User: The target is the STAS/SEC14 domain-containing protein from Xanthomonadaceae.

Target sequence: MIEILPAPPHVAAYRFTGTLTAEDHDRCIQDLEARLAGHRRIGIYCDMRGFTGVTPAAVGRDLRYTLGKIGQFDRFARGAVVTGRQWLASVTDFAARFFPQIEIRSFGEDEAEQAMAWAAAVDPDGTAADDR

Starting minibinder sequence: SDMARYNQAIEELIQAPIKFLFRVAQVIKNTPSPAERRRKGTAELNNFKDDVAALKEKVKDLEPGIRREAYEALDKTVILAAISLELMLQLH

Folding the sequences together gives this model.
């Protein structure tokens, strides 16, 4: 299940609970693309604290979407992942090394506000002013 | 053209992970031991890496700028497949 969270327009913010399905991924992508249409660069915030499963179809859709974004990774300025699980923090840190266009960080389960603020502190067009 | 060959390679690359992911899901379903799941899942990842290497051979003679973008796509896919394997092993 996915919940789209309140956030500044240039931030794509989501909470994942239970098992993520292909339908959940499609809802997420629809929202993400709407924010990209309005801004040159966006921040991403993912609350993964309730994330307990994923279908192969959802993983496949996510992989397909990410590969379709090659050449555009600089449009994703920051990706914040909130989790209390060390293995997921480790996967996040591993991913960060291989996607250098995106600042990717994990945050502890009590650090959700810090994660959102960090993800939002980006310049959506390569100049100073981003969102208010 | 080189761009057309690049686009074809990307299309093939997008389809290859689907087979890998469903094979990993089948390993998890049919293999009770976590250690054996990881061993068989890693074998599937290695098979997938071989498929990516074959795609690299198909595009090795493209213009250097186009080839560089194709290699980036192919390398990123291997990283994403490794991440996907770890997610599926940890969640199941």
């Amino acid at each position: 299940m996915i919940e789209i969270l309140p956030a500044p327009p240039h931030v794509a913010a989501y909470r994942f609970t239970g098992t993520l399905t292909a339908e959940d991924h499609d809802r997420c992508i629809q929202d993400l693309e709407a924010r990209l249409a309005g801004h040159r660069r966006i921040g991403i915030y993912c609350d993964m604290r309730g994330f307990t499963g994923v279908t192969p179809a959802a993983v496949g859709r996510d992989l397909r979407y990410t590969l379709g974004k090659i050449g555009q990774f600089d449009r994703f300025a920051r990706g914040a992942v909130v989790t209390g699980r060390q293995w997921l923090a480790s996967v996040t840190d591993f991913a960060a090394r291989f996607f250098p266009q995106i600042e990717i960080r994990s945050f502890g389960e009590d650090e959700a506000e810090q994660a959102m603020a960090w993800a939002a502190a980006v310049d959506p067009d390569g100049t100073a002013a981003d969102d208010r | 053209s080189d761009m057309a060959r690049y686009n074809q390679a990307i299309e093939e690359l997008i389809q290859a992970p689907i087979k890998f992911l469903f094979r990993v899901a089948q390993v998890i379903k049919n293999t009770p031991s976590p250690a054996e799941r990881r061993r068989k899942g890693t074998a599937e990842l290695n098979n997938f890496k071989d498929d990516v290497a074959a795609l690299k051979e198909k595009v090795k003679d493209l213009e250097p700028g186009i080839r560089r973008e194709a290699y980036e796509a192919l390398d990123k896919t291997v990283i994403l497949a490794a991440i996907s394997l770890e997610l599926m092993l940890q969640l199941h």

All structures and binding outcomes here are computed predictions, not measurements.

In the model, does the binder replacement Ile14→Phe tighten or loosen the complex?

Expert: It loosens the modelled complex, so the starting design remains the baseline. Ile14, in the binder's first helix, rests against target Arg64. With the larger, rigid phenylalanine as the only change, the binder cannot be placed reliably, so the contacts offer no explanation.

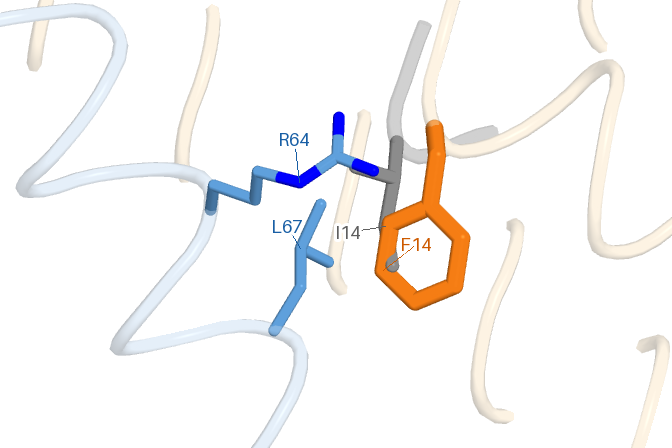
Ile14→Phe beside target Arg64 and Leu67, with the old side chain gray, the new one orange and target residues blue. Each close-up shows one of several predicted models, with close polar atoms joined by dashes; only those that persist from model to model count as bonds in the text.

User: Consider Ile79→Arg + Leu91→Ile. Does it raise, lower or preserve binding?

Expert: It sharply lowers predicted binding. In the binder's third helix, Ile79 meets target Phe94 and Phe98, while Leu91 nestles between target Trp87 and the Phe51–Val54 loop. The variant has no dependable bound arrangement. A charge beside aromatic rings could be costly, as could different branching at the loop, but the effects cannot be separated.

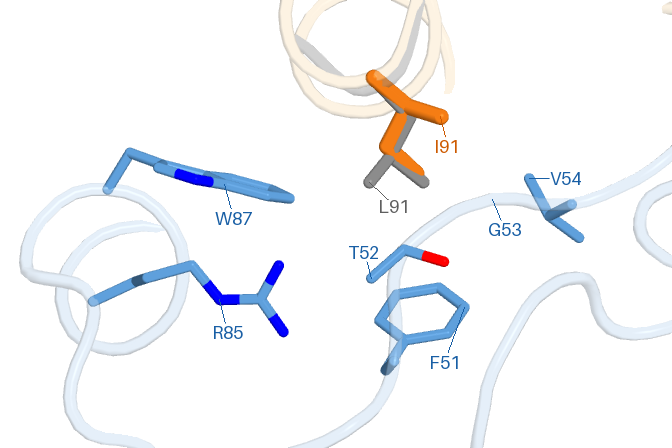
Leu91→Ile, overlaid on the baseline pose, near target Phe51–Val54 and Trp87.

User: Would Thr77→Ala + Ile79→Pro outcompete the baseline for the target?

Expert: No, it is predicted to lose by a wide margin. Binder Thr77 touches target Leu67, and binder Ile79 covers target Phe94 and Phe98. Where the variant sits is uncertain. Proline lacks the backbone hydrogen a helix needs and may distort the third helix, though neither replacement is tested alone.

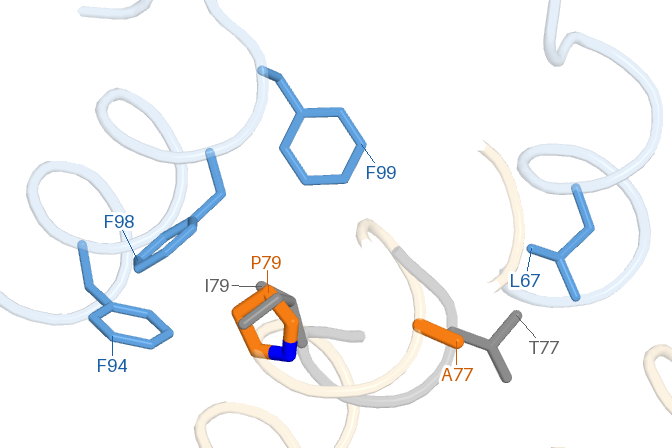
Thr77→Ala + Ile79→Pro, overlaid on the baseline pose, near target Leu67, Phe94 and Phe98.

User: How should Leu87→Lys + Leu91→Asn rank against the baseline?

Expert: Far below it in predicted binding. Both binder leucines lie against target Trp87, and Leu91 also reaches the target's Phe51–Val54 loop. No convincing complex emerges with lysine and asparagine, plausibly because these side chains must shed water to occupy a largely nonpolar patch.

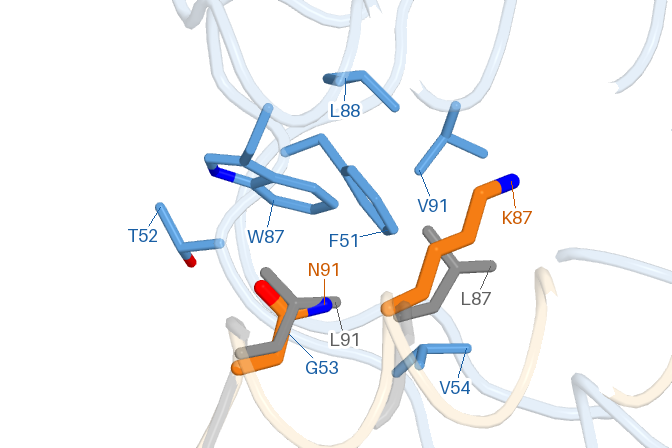
Leu87→Lys + Leu91→Asn, overlaid on the baseline pose, near target Phe51–Val54, Trp87 and Val91.

User: Claim: Ser84→Phe + Gln90→Tyr binds better than the baseline. Agree or disagree?

Expert: Disagree; it is predicted to bind far worse. On the binder's third helix, Ser84 grazes target Val59 and Gln90 leans on target Trp87. Bulky rings might crowd the interface here, but the variant's placement is too uncertain to blame either.

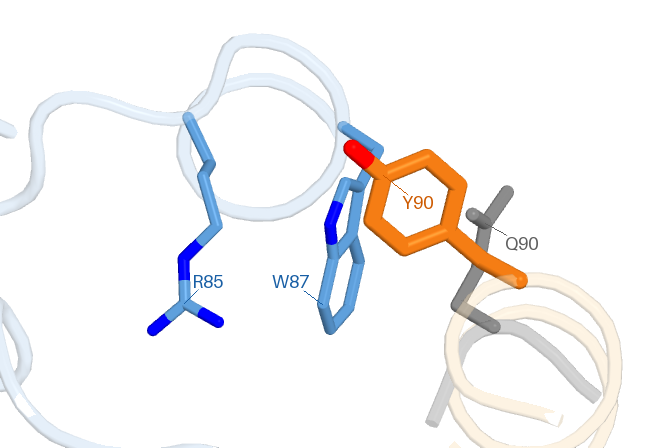
Gln90→Tyr, overlaid on the baseline pose, near target Arg85 and Trp87.

User: Leu91→Gly: good idea or bad idea for binding?

Expert: Bad idea in the model; binding drops. Glycine removes the side chain that spans target Trp87 and the Phe51–Val54 loop, and the binder no longer settles into a clear position. Lost packing is the likely cause, perhaps along with a floppier helix end.

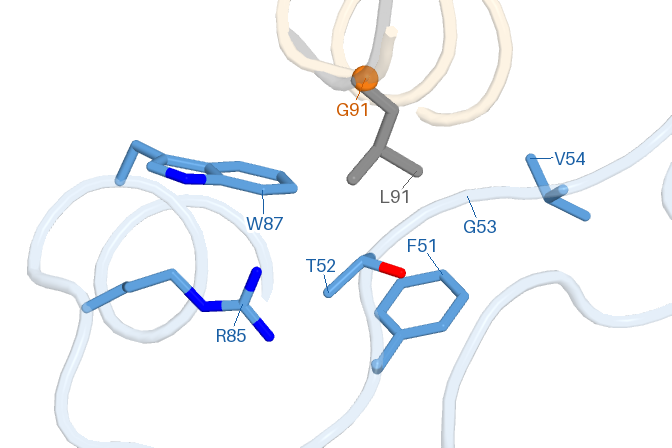
Leu91→Gly, overlaid on the baseline pose, near target Phe51–Val54 and Trp87.

User: Does Gln90→Leu + His92→Tyr tighten or loosen the modelled complex?

Expert: It loosens the modelled complex greatly. Binder Gln90 contacts target Trp87, and the binder's terminal His92 hydrogen-bonds to the backbone of target Val54. Disturbing that bond could matter, but without a trustworthy structure for the variant, the cause stays open.

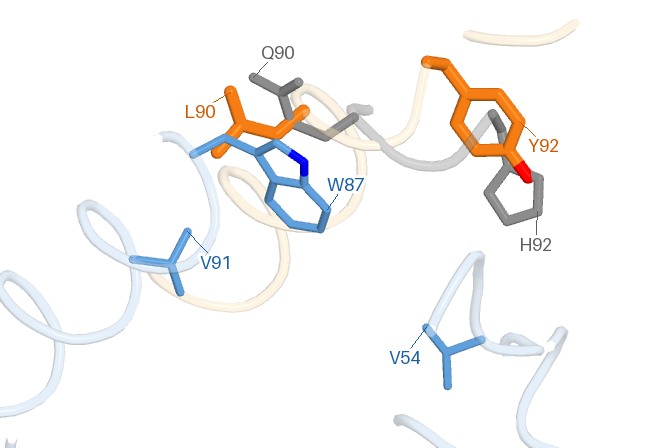
Gln90→Leu + His92→Tyr with target Val54, Trp87 and Val91.

User: Consider Ala25→Asp + Glu69→Arg. Does it raise, lower or preserve binding?

Expert: It raises predicted binding, and this variant becomes the baseline. In the binder's first helix, Ala25 only brushes target Pro56, whereas the longer aspartate sits against it. Binder position 69, in the third helix, has no consistent target contact before or after. The added packing or the redistributed charge may help; neither replacement can take the credit alone.

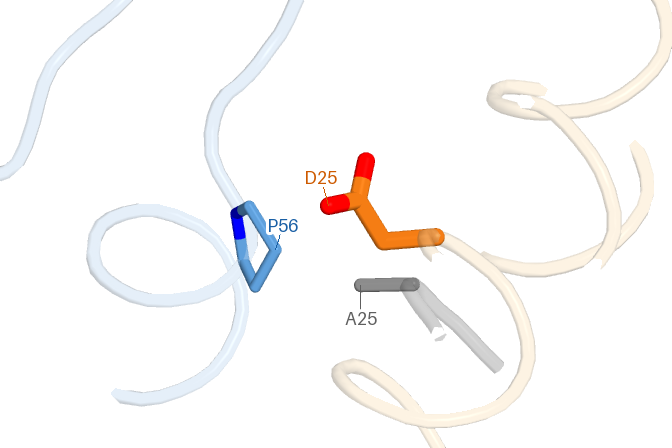
Ala25→Asp beside target Pro56.

User: Would Ile14→Phe + Ala73→Ile outcompete this baseline?

Expert: Yes, the prediction is that it would, and both replacements carry forward. On the binder's third helix, Ile73 packs against target Ile70, which alanine scarcely reaches. Binder Lys76 shifts from target Phe73 to Ile70, and binder Leu80 gains target Leu67. Binder Phe14 only skims target Arg64 and Leu67, where isoleucine rests firmly on Arg64. Since Ile14→Phe alone ranks worse, Ile73 is the likelier contributor, although that comparison uses a different baseline.

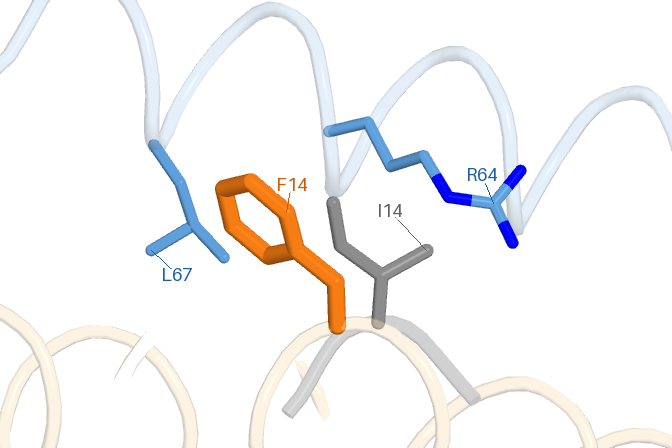
Ile14→Phe beside target Arg64 and Leu67.

User: How should Leu80→Trp rank against the baseline?

Expert: Far below it in computed binding. Binder Leu80, midway along the third helix, fits among target Leu63, Thr66, Leu67 and Phe99. Tryptophan keeps only Leu63 of these, instead touching target Val59 and hydrogen-bonding to Asp62. Binder Thr77 also trades target Leu67 for Leu63. The ring seems too large for leucine's niche, and the new hydrogen bond apparently cannot compensate.

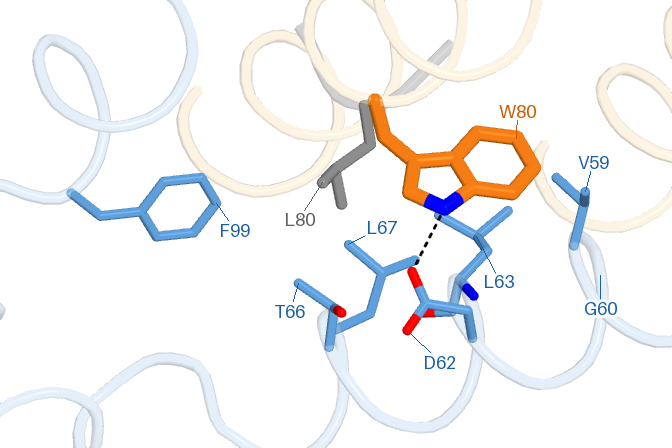
Leu80→Trp among target Val59, Asp62, Leu63, Thr66, Leu67 and Phe99.

User: Claim: Leu91→Arg is a better binder than the baseline. Agree or disagree?

Expert: Disagree; its expected binding is much weaker. A long, charged side chain replaces the leucine lodged between target Trp87 and the Phi51-free nonpolar edge of the loop, and the model finds no reliable fit. As with glycine, the loss of snug nonpolar packing probably matters, now with the added cost of burying a charge.

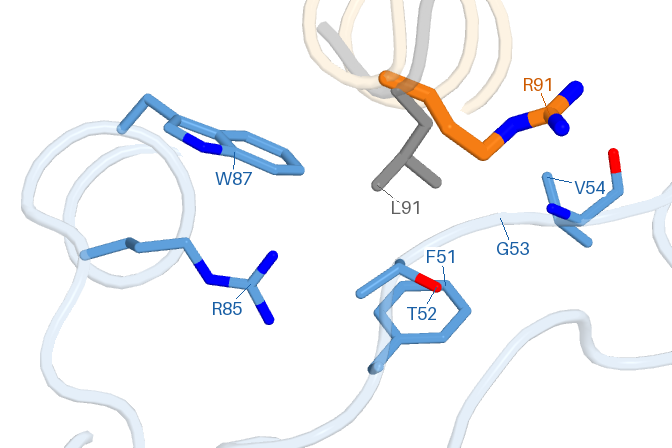
Leu91→Arg, overlaid on the baseline pose, near target Phe51–Val54 and Trp87.

User: Leu87→Ile: good idea or bad idea?

Expert: Good idea; predicted affinity rises, and the replacement joins the baseline. Binder Leu87 contacts target Trp87, while isoleucine keeps that contact and adds target Phe51 and Val91. The side chains are the same size, so branching closer to the backbone probably matches this surface better.

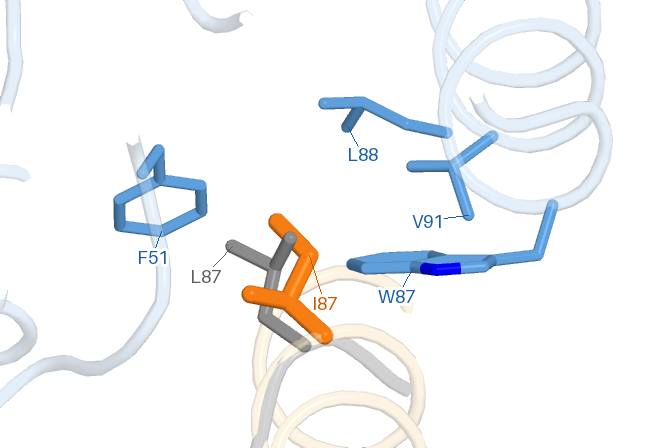
Leu87→Ile with target Phe51, Trp87 and Val91.

User: In the model, does Pro17→Ala tighten or loosen the complex?

Expert: It tightens the modelled complex, so Ala17 is kept. Both residues make only glancing contact with target Leu63, so contacts do not explain the gain. Position 17 lies within the binder's first helix, which alanine may steady by restoring a backbone hydrogen bond.

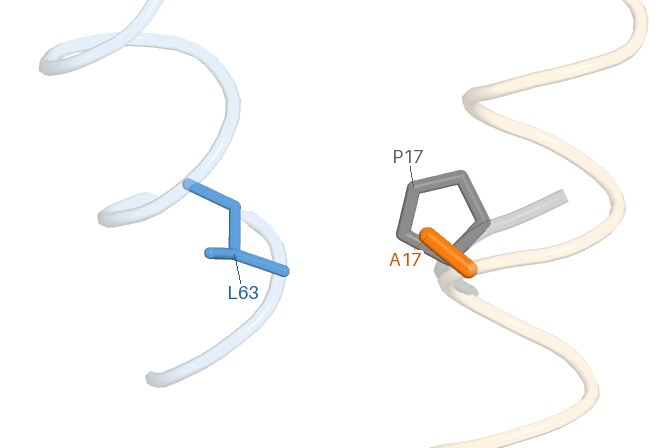
Pro17→Ala beside target Leu63.

User: Consider Leu91→Met. Does it raise, lower or preserve binding?

Expert: It lowers predicted binding, so leucine stays. Methionine retains target Phe51, Thr52, Gly53 and Trp87 but loses Val54, and binder Ile87 loses its contact with target Trp87. Being nonpolar appears insufficient here: leucine's branched shape may fill the site better than a flexible, unbranched chain.

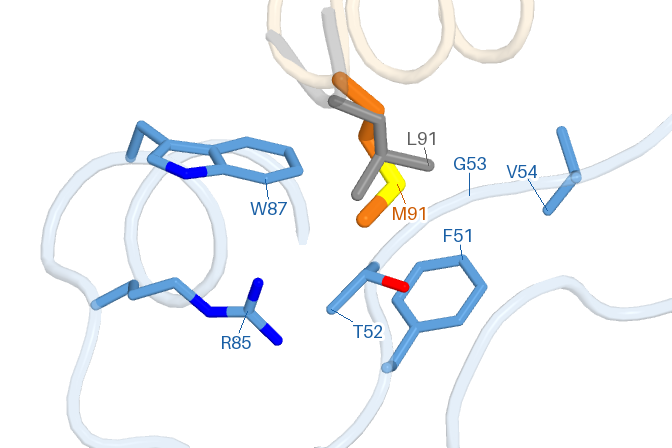
Leu91→Met with target Phe51–Val54 and Trp87.

User: Would Ile18→Leu + Thr77→Ala outcompete the baseline?

Expert: Yes, it is expected to, and it becomes the baseline. In the binder's first helix, Leu18 touches target Gly60 more lightly than isoleucine does, while binder Ala77 keeps threonine's contact with target Leu67. The gains appear elsewhere: binder Glu11 forms a salt bridge with target Arg64, binder Ala17 settles against target Leu63, and binder Arg69 hydrogen-bonds to the backbone of target Ile70. Together the replacements may let the helices seat better. Alanine's acceptability here also points toward proline as the problem in Thr77→Ala + Ile79→Pro.

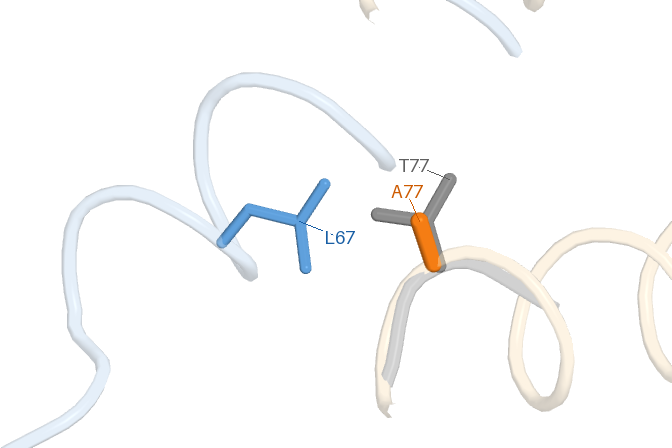
Thr77→Ala beside target Leu67.

User: How should Ile79→His + Leu80→Gln rank against the baseline?

Expert: Far below it in the predictions, so neither is kept. Binder Ile79 lies against target Phe98, and binder Leu80 among target Leu63, Thr66, Leu67 and Phe99. The variant docks differently: its His79 has no stable contact, and its Gln80 touches target Phe94 and hydrogen-bonds to Arg97. Polar side chains probably cannot hold the original hydrophobic site.

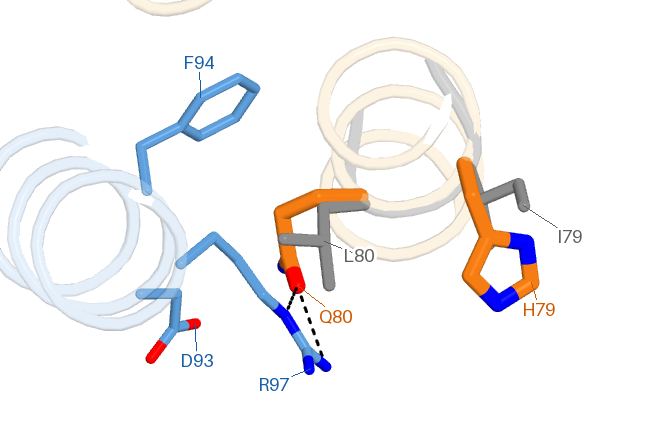
Ile79→His + Leu80→Gln near target Asp93, Phe94 and Arg97, with the baseline binder overlaid on the new pose.

User: Which design ranks highest overall?

Expert: The one carrying Ile14→Phe + Pro17→Ala + Ile18→Leu + Ala25→Asp + Glu69→Arg + Ala73→Ile + Thr77→Ala + Leu87→Ile. Its predicted binding is far better than the starting design's, and its interface is modelled with confidence.

Its sequence: SDMARYNQAIEELFQAALKFLFRVDQVIKNTPSPAERRRKGTAELNNFKDDVAALKEKVKDLEPGIRRRAYEILDKAVILAAISLEIMLQLH

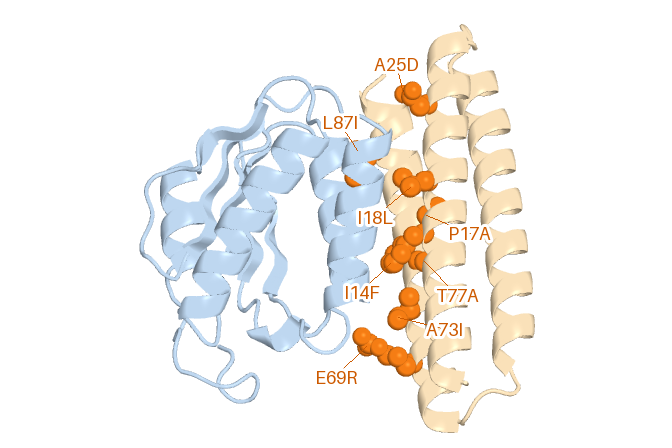
The whole final complex, with the target pale blue, the binder pale orange and side chains that differ from the start as orange spheres.

User: What does this target want from a binder?

Expert: The predictions favor a closely fitted hydrophobic face, carried mainly by branched side chains on the binder's third helix. Ile73 covers target Leu67 and Ile70; Ile79 meets target Phe98; Leu80 sits among target Leu63, Thr66, Leu67 and Phe99; and Ile83, never varied, meets target Phe94 and Ala95. Binder Ile87 and Leu91 both engage target Phe51 and Trp87, where even similar side chains rank differently.

On the binder's first helix, Phe14 and Ala17 end up against target Leu63, and Leu21, Phe22 and Asp25 gather around target Pro56. Polar links complete the interface: binder Glu11 pairs with target Arg64, while binder Arg69 and Lys76 bond to the target backbone at Ile70 and Phe98, respectively.

The predictions disfavor tryptophan at binder position 80 and glycine, arginine or methionine at 91, and prefer alanine to proline at 17. Less directly, paired replacements warn against proline at 79, polar or charged side chains at 79, 80 and 87, and added bulk around 84, 90 and 92. Overall, they favor unbroken helices and nonpolar side chains whose shape suits the site.